A minibinder for the outer-membrane lipoprotein carrier protein of Haemophilus influenzae

The starting design was a helical minibinder of 71 residues, which sat with its first and fourth helices against the strands and loops of its target, the outer-membrane lipoprotein carrier protein of Haemophilus influenzae. All the structures here were computer models, and the effects on binding were predicted from them rather than measured.

Target sequence: DAASELQMRLAKVDVLSAEFVQTVTSGSGKNVQQGSGKLQIKRPNLFRMETKTPQETQIISDGKTLWFYDPFVQQVTAQWVKNAVNNTPFVLLTSNDKSHWHQYTVTQQSDTFVLKPTLSTSNIKQFDIRVDANGILRNFSTTEKDGQTNLYVLRNITNQTLSDSLFQFKPEKGVEVDDQRKK

Starting binder sequence: MTKVEVIQRLRKAIYYAREAKKQGKTVTRDDVAFILEGVDDELIKMKNNPGSAEYQISLRRLLKKLGSLLN

Predicted structure:
Amino acid sequence: DAASELQMRLAKVDVLSAEFVQTVTSGSGKNVQQGSGKLQIKRPNLFRMETKTPQETQIISDGKTLWFYDPFVQQVTAQWVKNAVNNTPFVLLTSNDKSHWHQYTVTQQSDTFVLKPTLSTSNIKQFDIRVDANGILRNFSTTEKDGQTNLYVLRNITNQTLSDSLFQFKPEKGVEVDDQRKK
Amino acid sequence: MTKVEVIQRLRKAIYYAREAKKQGKTVTRDDVAFILEGVDDELIKMKNNPGSAEYQISLRRLLKKLGSLLN
Repeated sequence: DAASELQMRLAKVDVLSAEFVQTVTSGSGKNVQQGSGKLQIKRPNLFRMETKTPQETQIISDGKTLWFYDPFVQQVTAQWVKNAVNNTPFVLLTSNDKSHWHQYTVTQQSDTFVLKPTLSTSNIKQFDIRVDANGILRNFSTTEKDGQTNLYVLRNITNQTLSDSLFQFKPEKGVEVDDQRKK
Repeated sequence: MTKVEVIQRLRKAIYYAREAKKQGKTVTRDDVAFILEGVDDELIKMKNNPGSAEYQISLRRLLKKLGSLLN
């Protein structure tokens, strides 16, 4: 089925490093923000997404904890990955966990896969992934329930080895931790 | 306005408050009201459409930081 096909395509590439251009489009179709950054993936369950423009932020999965870091305000939020998948679908780009994949239904048209949350409590309308039969990830996007879309187009993709240390997050002195794992 | 624009305005207000404090000035909510025009209305709308974790987390952290900078 489409979910199995998507998982097989994503699993063909264990390590990915890429630049991205992000385009945010309102529900009415207007371009409201352009951004850029870097995406690094190491299967299973490790990823690092750094937005560099217009503002610097980082989303990092170390396999267990999902870290949302904003150096502008010196604050990081920590969530368990297992509890975050419903509203943070990027986890699926590197996940082989059935409990993550069961939170979405998947349909396919050519190389484009549309993932819709199964839970009504999700704040995400859908997650789209374009990945070809050779496992080459081209783009992905999230669509908010109000129609706002965040499109990430990958460029300069490489598959060279990445150190596990890239996916660890340790707050520097002065960084406030909002630890949502204790709730 | 959009969730992205709310985030941008909150960041701008924080930057403004920090720059004023570097000059030894205190900053009140009224001093940044011009930057935050329309933000309260959008925050009310976002209660019904909170968005991805990214936006919800960003909103929480920026509102907390801004509040800590205002007298």

On the binder's first helix, Val4 rested against the target's Val24 and Gln33, while Arg11, Ile14 and Arg18 gathered around Phe72 in a target loop. Just ahead of the fourth helix, binder Ser52 hydrogen-bonded to target Glu144. That helix then laid Ala53 and Ile57 against target Phe68, and its Arg60, Arg61 and Lys64 formed salt bridges with target Asp178, Asp70 and Glu176, respectively. Each round made a change to the best binder so far, the working design, and was judged against it.

1. T2D was a probable wash on the target. Thr2, in the loop before the binder's first helix, had touched target Ser26 and Val32, and aspartate kept only Val32. Neither the lost contact nor the new negative charge seemed to count for much, and the starting design remained the working design.

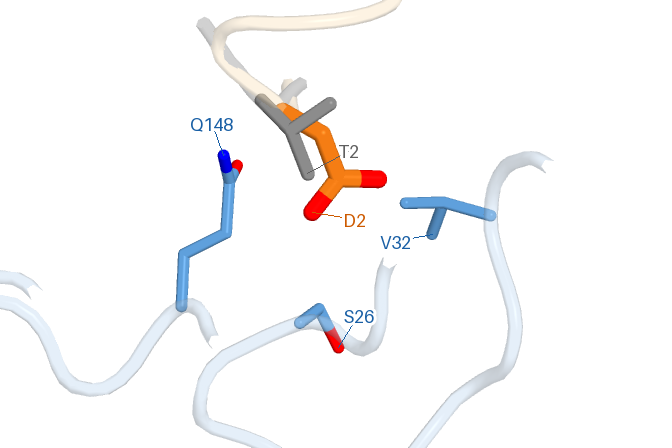
T2D beside target Ser26, Val32 and Gln148, with the old side chain in gray, the new one in orange and the target's residues in blue. These views use one predicted model apiece and draw its polar contacts as dashes; the text counts only contacts that most of the models share.

2. Predicted affinity following I57M turned out essentially unchanged. From the fourth helix, methionine lay against the same target strand residues as isoleucine had, Phe68 and Thr77. This patch apparently accepted a flexible hydrophobic side chain as readily as a branched one, and Ile57 stayed.

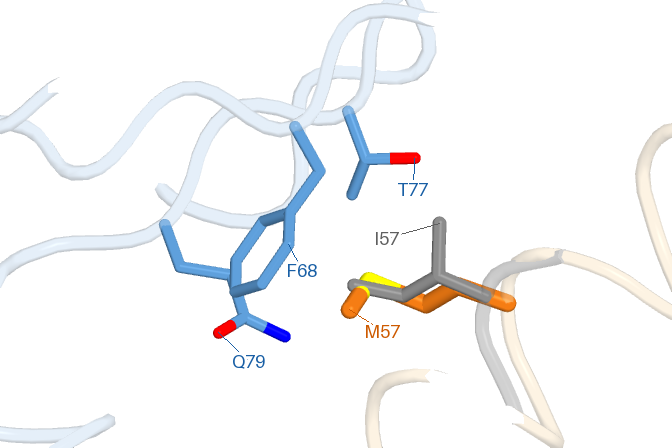
I57M with target Phe68, Thr77 and Gln79.

3. In this binder, V4N reduced predicted binding. Valine had nestled against target Val24 and Gln33. Asparagine stayed by Gln33 and hydrogen-bonded to it, but let go of Val24, and binder Gln8 lost its own bond to Gln33. A polar amide was probably a poor trade for nonpolar contact with Val24, and the change was dropped.

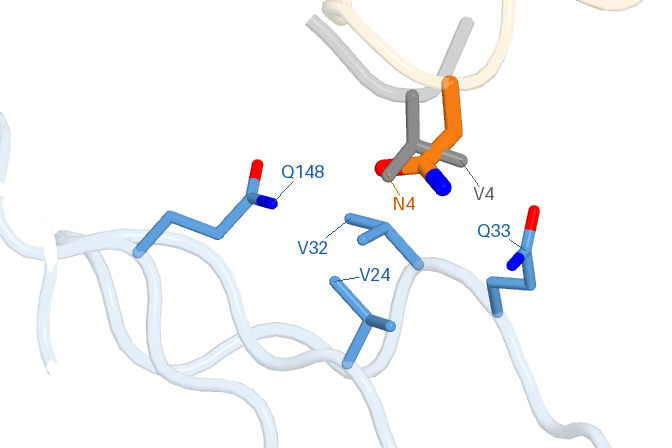
V4N among target Val24, Val32, Gln33 and Gln148.

4. Binding after V4S was computed to be weaker. Serine also hydrogen-bonded to target Gln33, again as binder Gln8 lost that partner, and it kept none of valine's packing. Polar residues of different sizes had now fared alike, which suggested that this end of the first helix needed a hydrophobic surface against the target's strands. Val4 was retained.

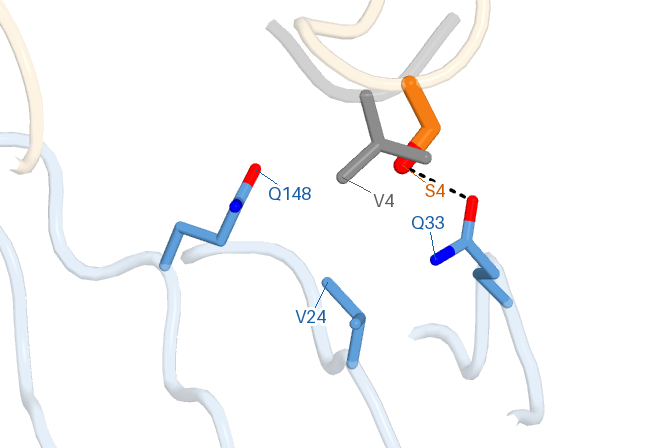
V4S near target Val24, Gln33 and Gln148.

5. K64R probably made no real difference on the target. Lys64, on the fourth helix, had formed a salt bridge with target Glu176, whereas arginine, despite carrying the same charge, only grazed target Gln75. The bridge may have been worth little, as is common for ion pairs that compete with water. The working design kept lysine.

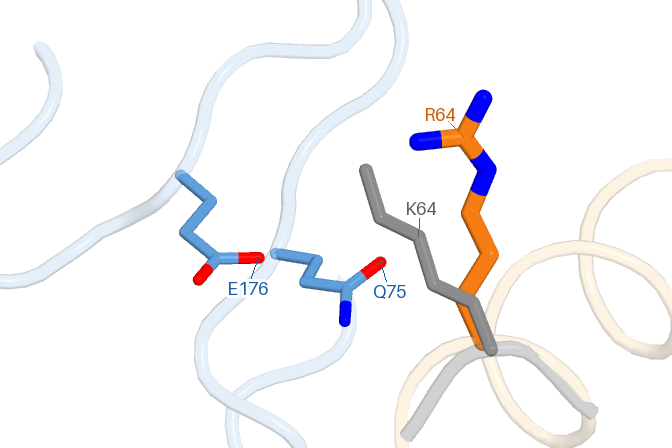
K64R with target Gln75 and Glu176.

6. Predicted affinity following R11F turned out higher. Arg11, on the first helix, had leaned on target Gln55 and Phe72 and made a salt bridge with Asp70. Phenylalanine gave up the bridge and kept the other neighbours. The likely reading was that a flat, rigid ring suited the space beside Phe72 better than a flexible, charged side chain did. Phe11 entered the working design.

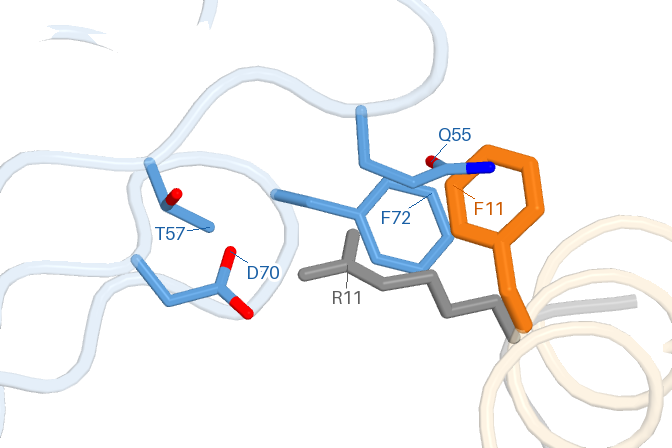
R11F among target Gln55, Thr57, Asp70 and Phe72.

7. In this binder, R18F did not appreciably alter modelled binding. Farther along the first helix, Arg18 had hydrogen-bonded to the backbone of target Phe72, and phenylalanine packed against that residue instead. Binder Tyr15 also came into contact with Phe72. The added packing seemed only to offset the lost bond, and Arg18 stayed.

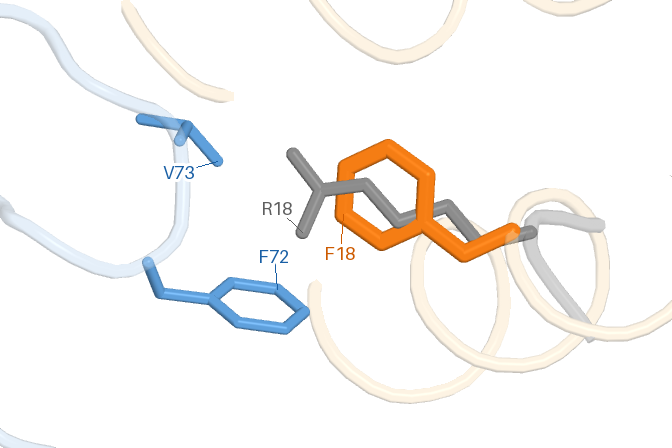
R18F beside target Phe72 and Val73.

8. Binding after A53L was predicted to be about the same. Ala53, at the start of the fourth helix, had touched target Phe68 and Asn87 and shared a backbone-to-backbone hydrogen bond with Asn87. Leucine preserved all this and reached target Gln79 and Ala84 as well. There was evidently room for more bulk but no clear reward for it, so alanine remained.

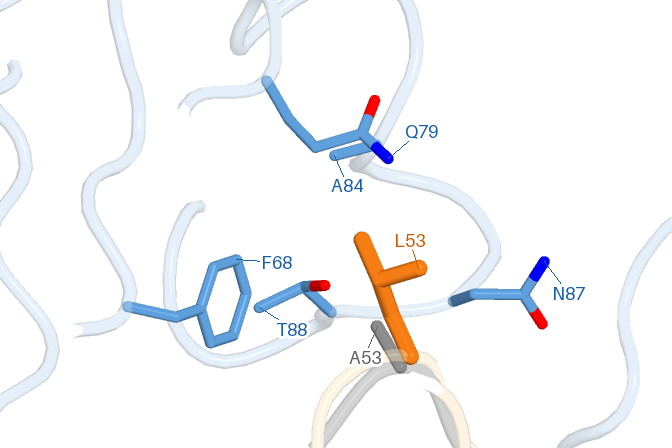
A53L with target Phe68, Gln79, Ala84, Asn87 and Thr88.

9. F11Y was a probable improvement on the target. Tyrosine kept the ring against target Gln55 and Phe72, and added both packing and a hydrogen bond with Asp70. It appeared to combine the aromatic shape of phenylalanine with a polar link to the carboxylate that arginine had once engaged. Tyr11 was carried forward.

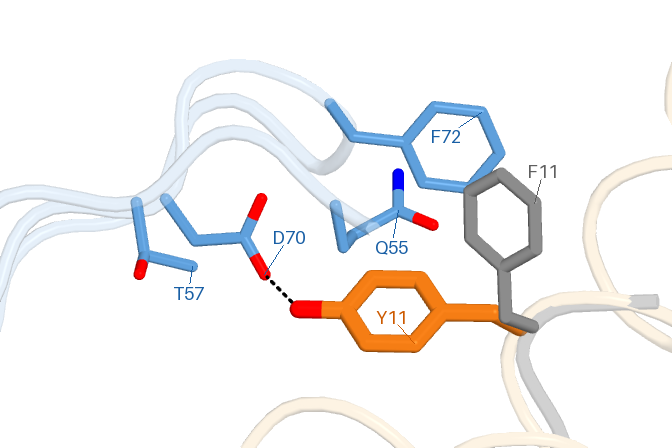
F11Y among target Gln55, Thr57, Asp70 and Phe72.

10. Computed affinity following Y15K came out much as before. Tyr15, one helical turn beyond Tyr11, had rested on target Phe72, and lysine did likewise, presumably through the hydrocarbon part of its side chain. A ring did not seem necessary at this position, but with nothing gained the working design kept Tyr15.

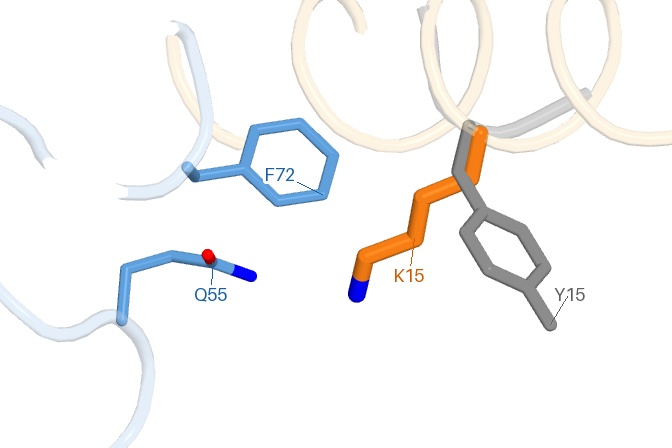
Y15K near target Gln55 and Phe72.

11. In this binder, S52D was predicted to reduce binding. From the loop before the fourth helix, serine had hydrogen-bonded to target Glu144 through both backbone and side chain. Aspartate touched target Ile124 and Glu144 but made neither bond, and it put a negative charge beside the glutamate. Repulsion and the loss of the hydroxyl donor offered a plausible explanation, and Ser52 stayed.

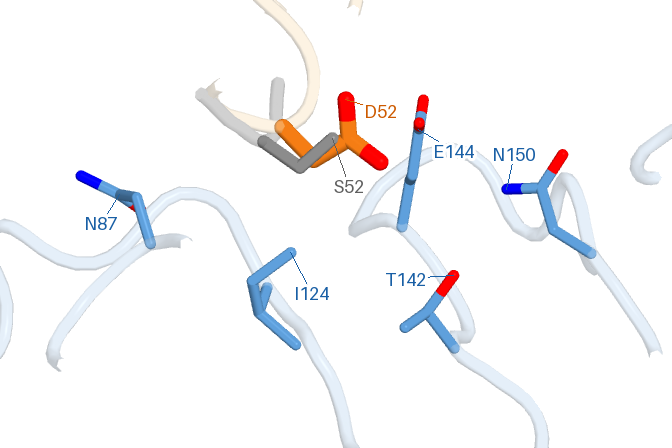
S52D with target Asn87, Ile124, Thr142, Glu144 and Asn150.

12. Modelled binding after A53E was slightly weaker. Glutamate found hydrogen bonds to target Gln79 and Asn123, but lost alanine's contact with Phe68 and its backbone bond to Asn87. That bond had vanished without penalty in earlier rounds, so the small cost may have come instead from drawing a charged group out of water near an aromatic patch. The change was set aside.

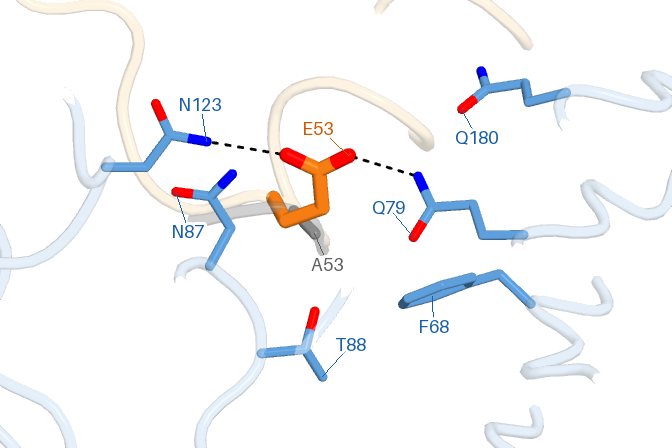
A53E among target Phe68, Gln79, Asn87 and Asn123.

13. R61K amounted to a probable wash on the target. Arg61, on the fourth helix, had made a salt bridge with target Asp70, touched Val73, and hydrogen-bonded to Gln75 and the backbone of Phe68. Lysine kept the bond to Phe68 and lay against Gln75 and Val76, without the bridge. That made the pairing with Asp70 look dispensable, though lysine was not adopted.

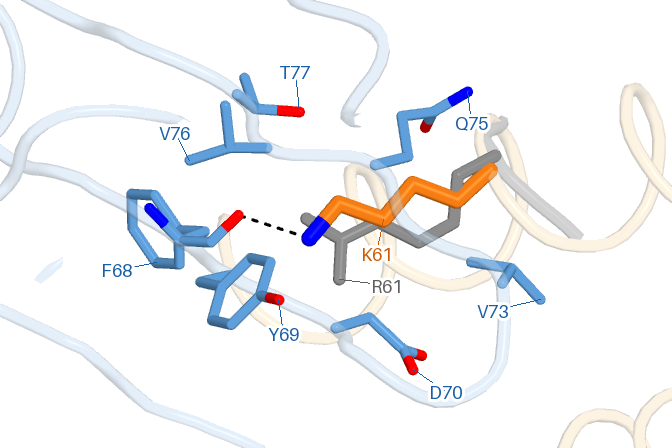
R61K with target Phe68, Asp70, Val73, Gln75 and Val76.

14. Predicted affinity following A53Y turned out about level. Tyrosine held alanine's contacts with target Phe68 and Asn87, backbone bond included, and extended to Ala84. Meanwhile binder Arg61 lost its bridge to target Asp70 and gained a hydrogen bond to Thr77. As with leucine, a large uncharged residue was accommodated without clear benefit, and Ala53 remained.

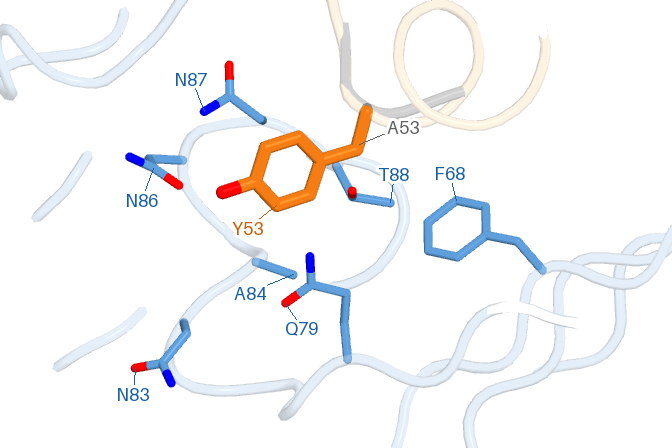
A53Y beside target Phe68, Gln79, Ala84 and Asn87.

15. In this binder, K3L left expected binding practically unaltered. Lys3, at the start of the first helix, had formed a salt bridge with target Asp146. Leucine replaced that with packing against target Glu144, while the backbone hydrogen bond from this position to Gln148 survived. Here too a charge pair seemed replaceable, and the working design stayed as it was.

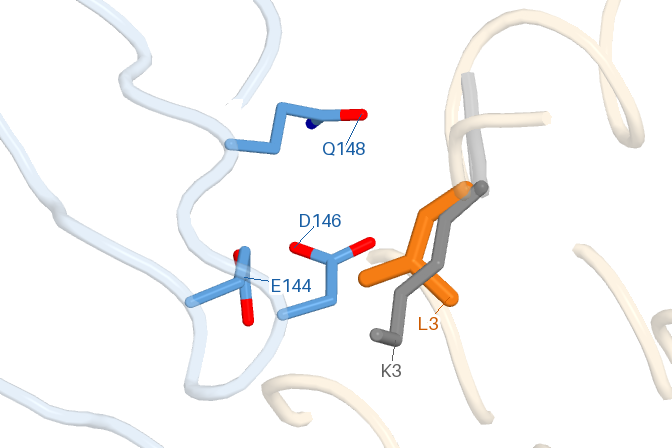
K3L near target Glu144, Asp146 and Gln148.

16. Binding after R61Q was predicted to be slightly stronger. Glutamine gave up arginine's salt bridge with target Asp70 and its contact with Val73, but kept the hydrogen bond to the backbone of Phe68. It also bonded to Thr77 and, through its own backbone, to Gln75, while binder Leu62 settled against target Val73. A shorter, neutral amide, able both to donate and to accept hydrogen bonds, may have matched these strands a little better than arginine or lysine. Gln61 joined the working design.

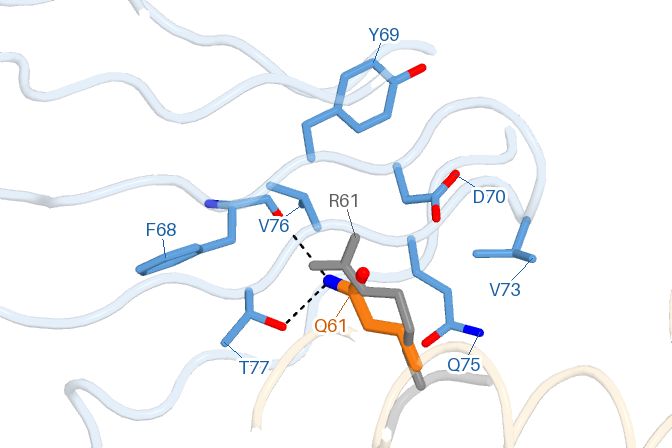
R61Q with target Phe68, Asp70, Val73, Gln75 and Thr77.

17. A53L, now made alongside Tyr11 and Gln61, was again a probable wash on the target. Leucine added target Gln79, Ala84 and Thr88 to alanine's contacts, but binder Tyr55 lost its hold on target Glu144 and Gln148, and binder Leu62 left target Val73. Gains and losses along the helix may have cancelled, and alanine was kept.

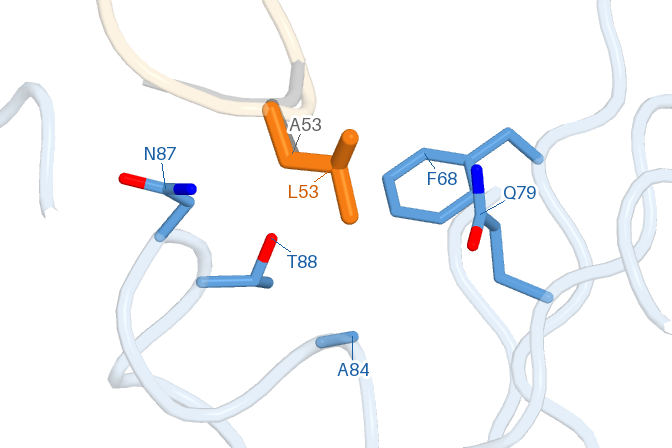
A53L among target Phe68, Gln79, Ala84, Asn87 and Thr88.

18. Computed affinity following Y55F turned out roughly unchanged. Tyr55, on the fourth helix, had lain against target Glu144 and hydrogen-bonded to Gln148, whereas phenylalanine, lacking the hydroxyl, found no lasting contact with the target. A new backbone hydrogen bond from binder Gly51 to target Asn123 may have compensated, but the contacts did not clearly explain the result. Tyr55 stayed.

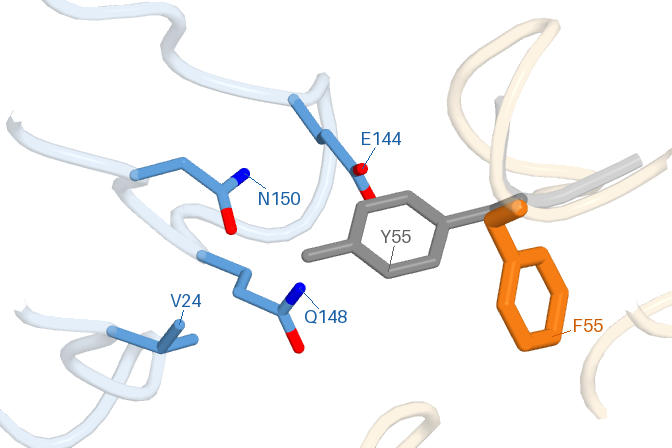
Y55F near target Val24, Glu144, Gln148 and Asn150.

The best design overall was the one from round 16, which carried R11Y/R61Q relative to the start, with Tyr11 reached by way of phenylalanine. It was predicted to bind far better than the starting design, and its interface was modelled with confidence.

Final binder sequence: MTKVEVIQRLYKAIYYAREAKKQGKTVTRDDVAFILEGVDDELIKMKNNPGSAEYQISLRQLLKKLGSLLN

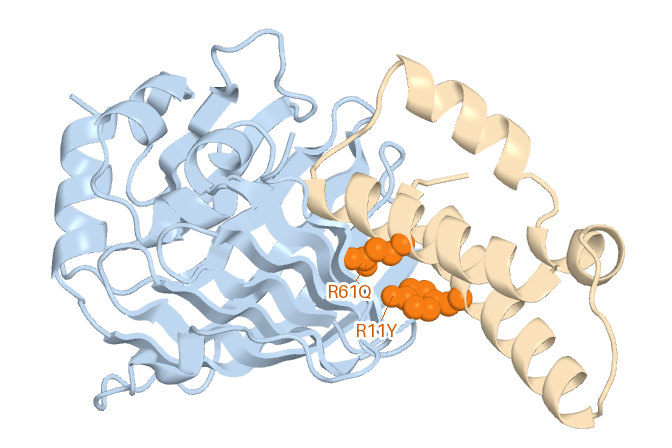
The whole final complex, with the target in pale blue, the binder in pale orange and the changed side chains, Tyr11 and Gln61, as orange spheres.

So what did this target want from a binder? On the first helix, the predictions favored an aromatic ring at position 11 against target Gln55 and Phe72, and of those tried, best a tyrosine that could also hydrogen-bond to Asp70. At position 4 they favored hydrophobic valine against target Val24. In the loop they preferred serine at 52, donating hydrogen bonds to target Glu144, and on the fourth helix they leaned slightly toward neutral glutamine at 61, bonded to target Phe68, Gln75 and Thr77. Binder positions 53 and 57 covered target Phe68 and tolerated uncharged side chains of different shapes.

The predictions argued against small polar residues at binder position 4, against an acidic residue at 52 beside target Glu144 and, more mildly, against one at 53. They gave no clear reward for extra bulk at 53 or a ring at 18, and the salt bridges from positions 3, 11, 61 and 64 could each be given up without a predicted loss of binding. What they favored was nonpolar packing at target Val24 and Phe72, supported by well-placed hydrogen bonds from neutral side chains.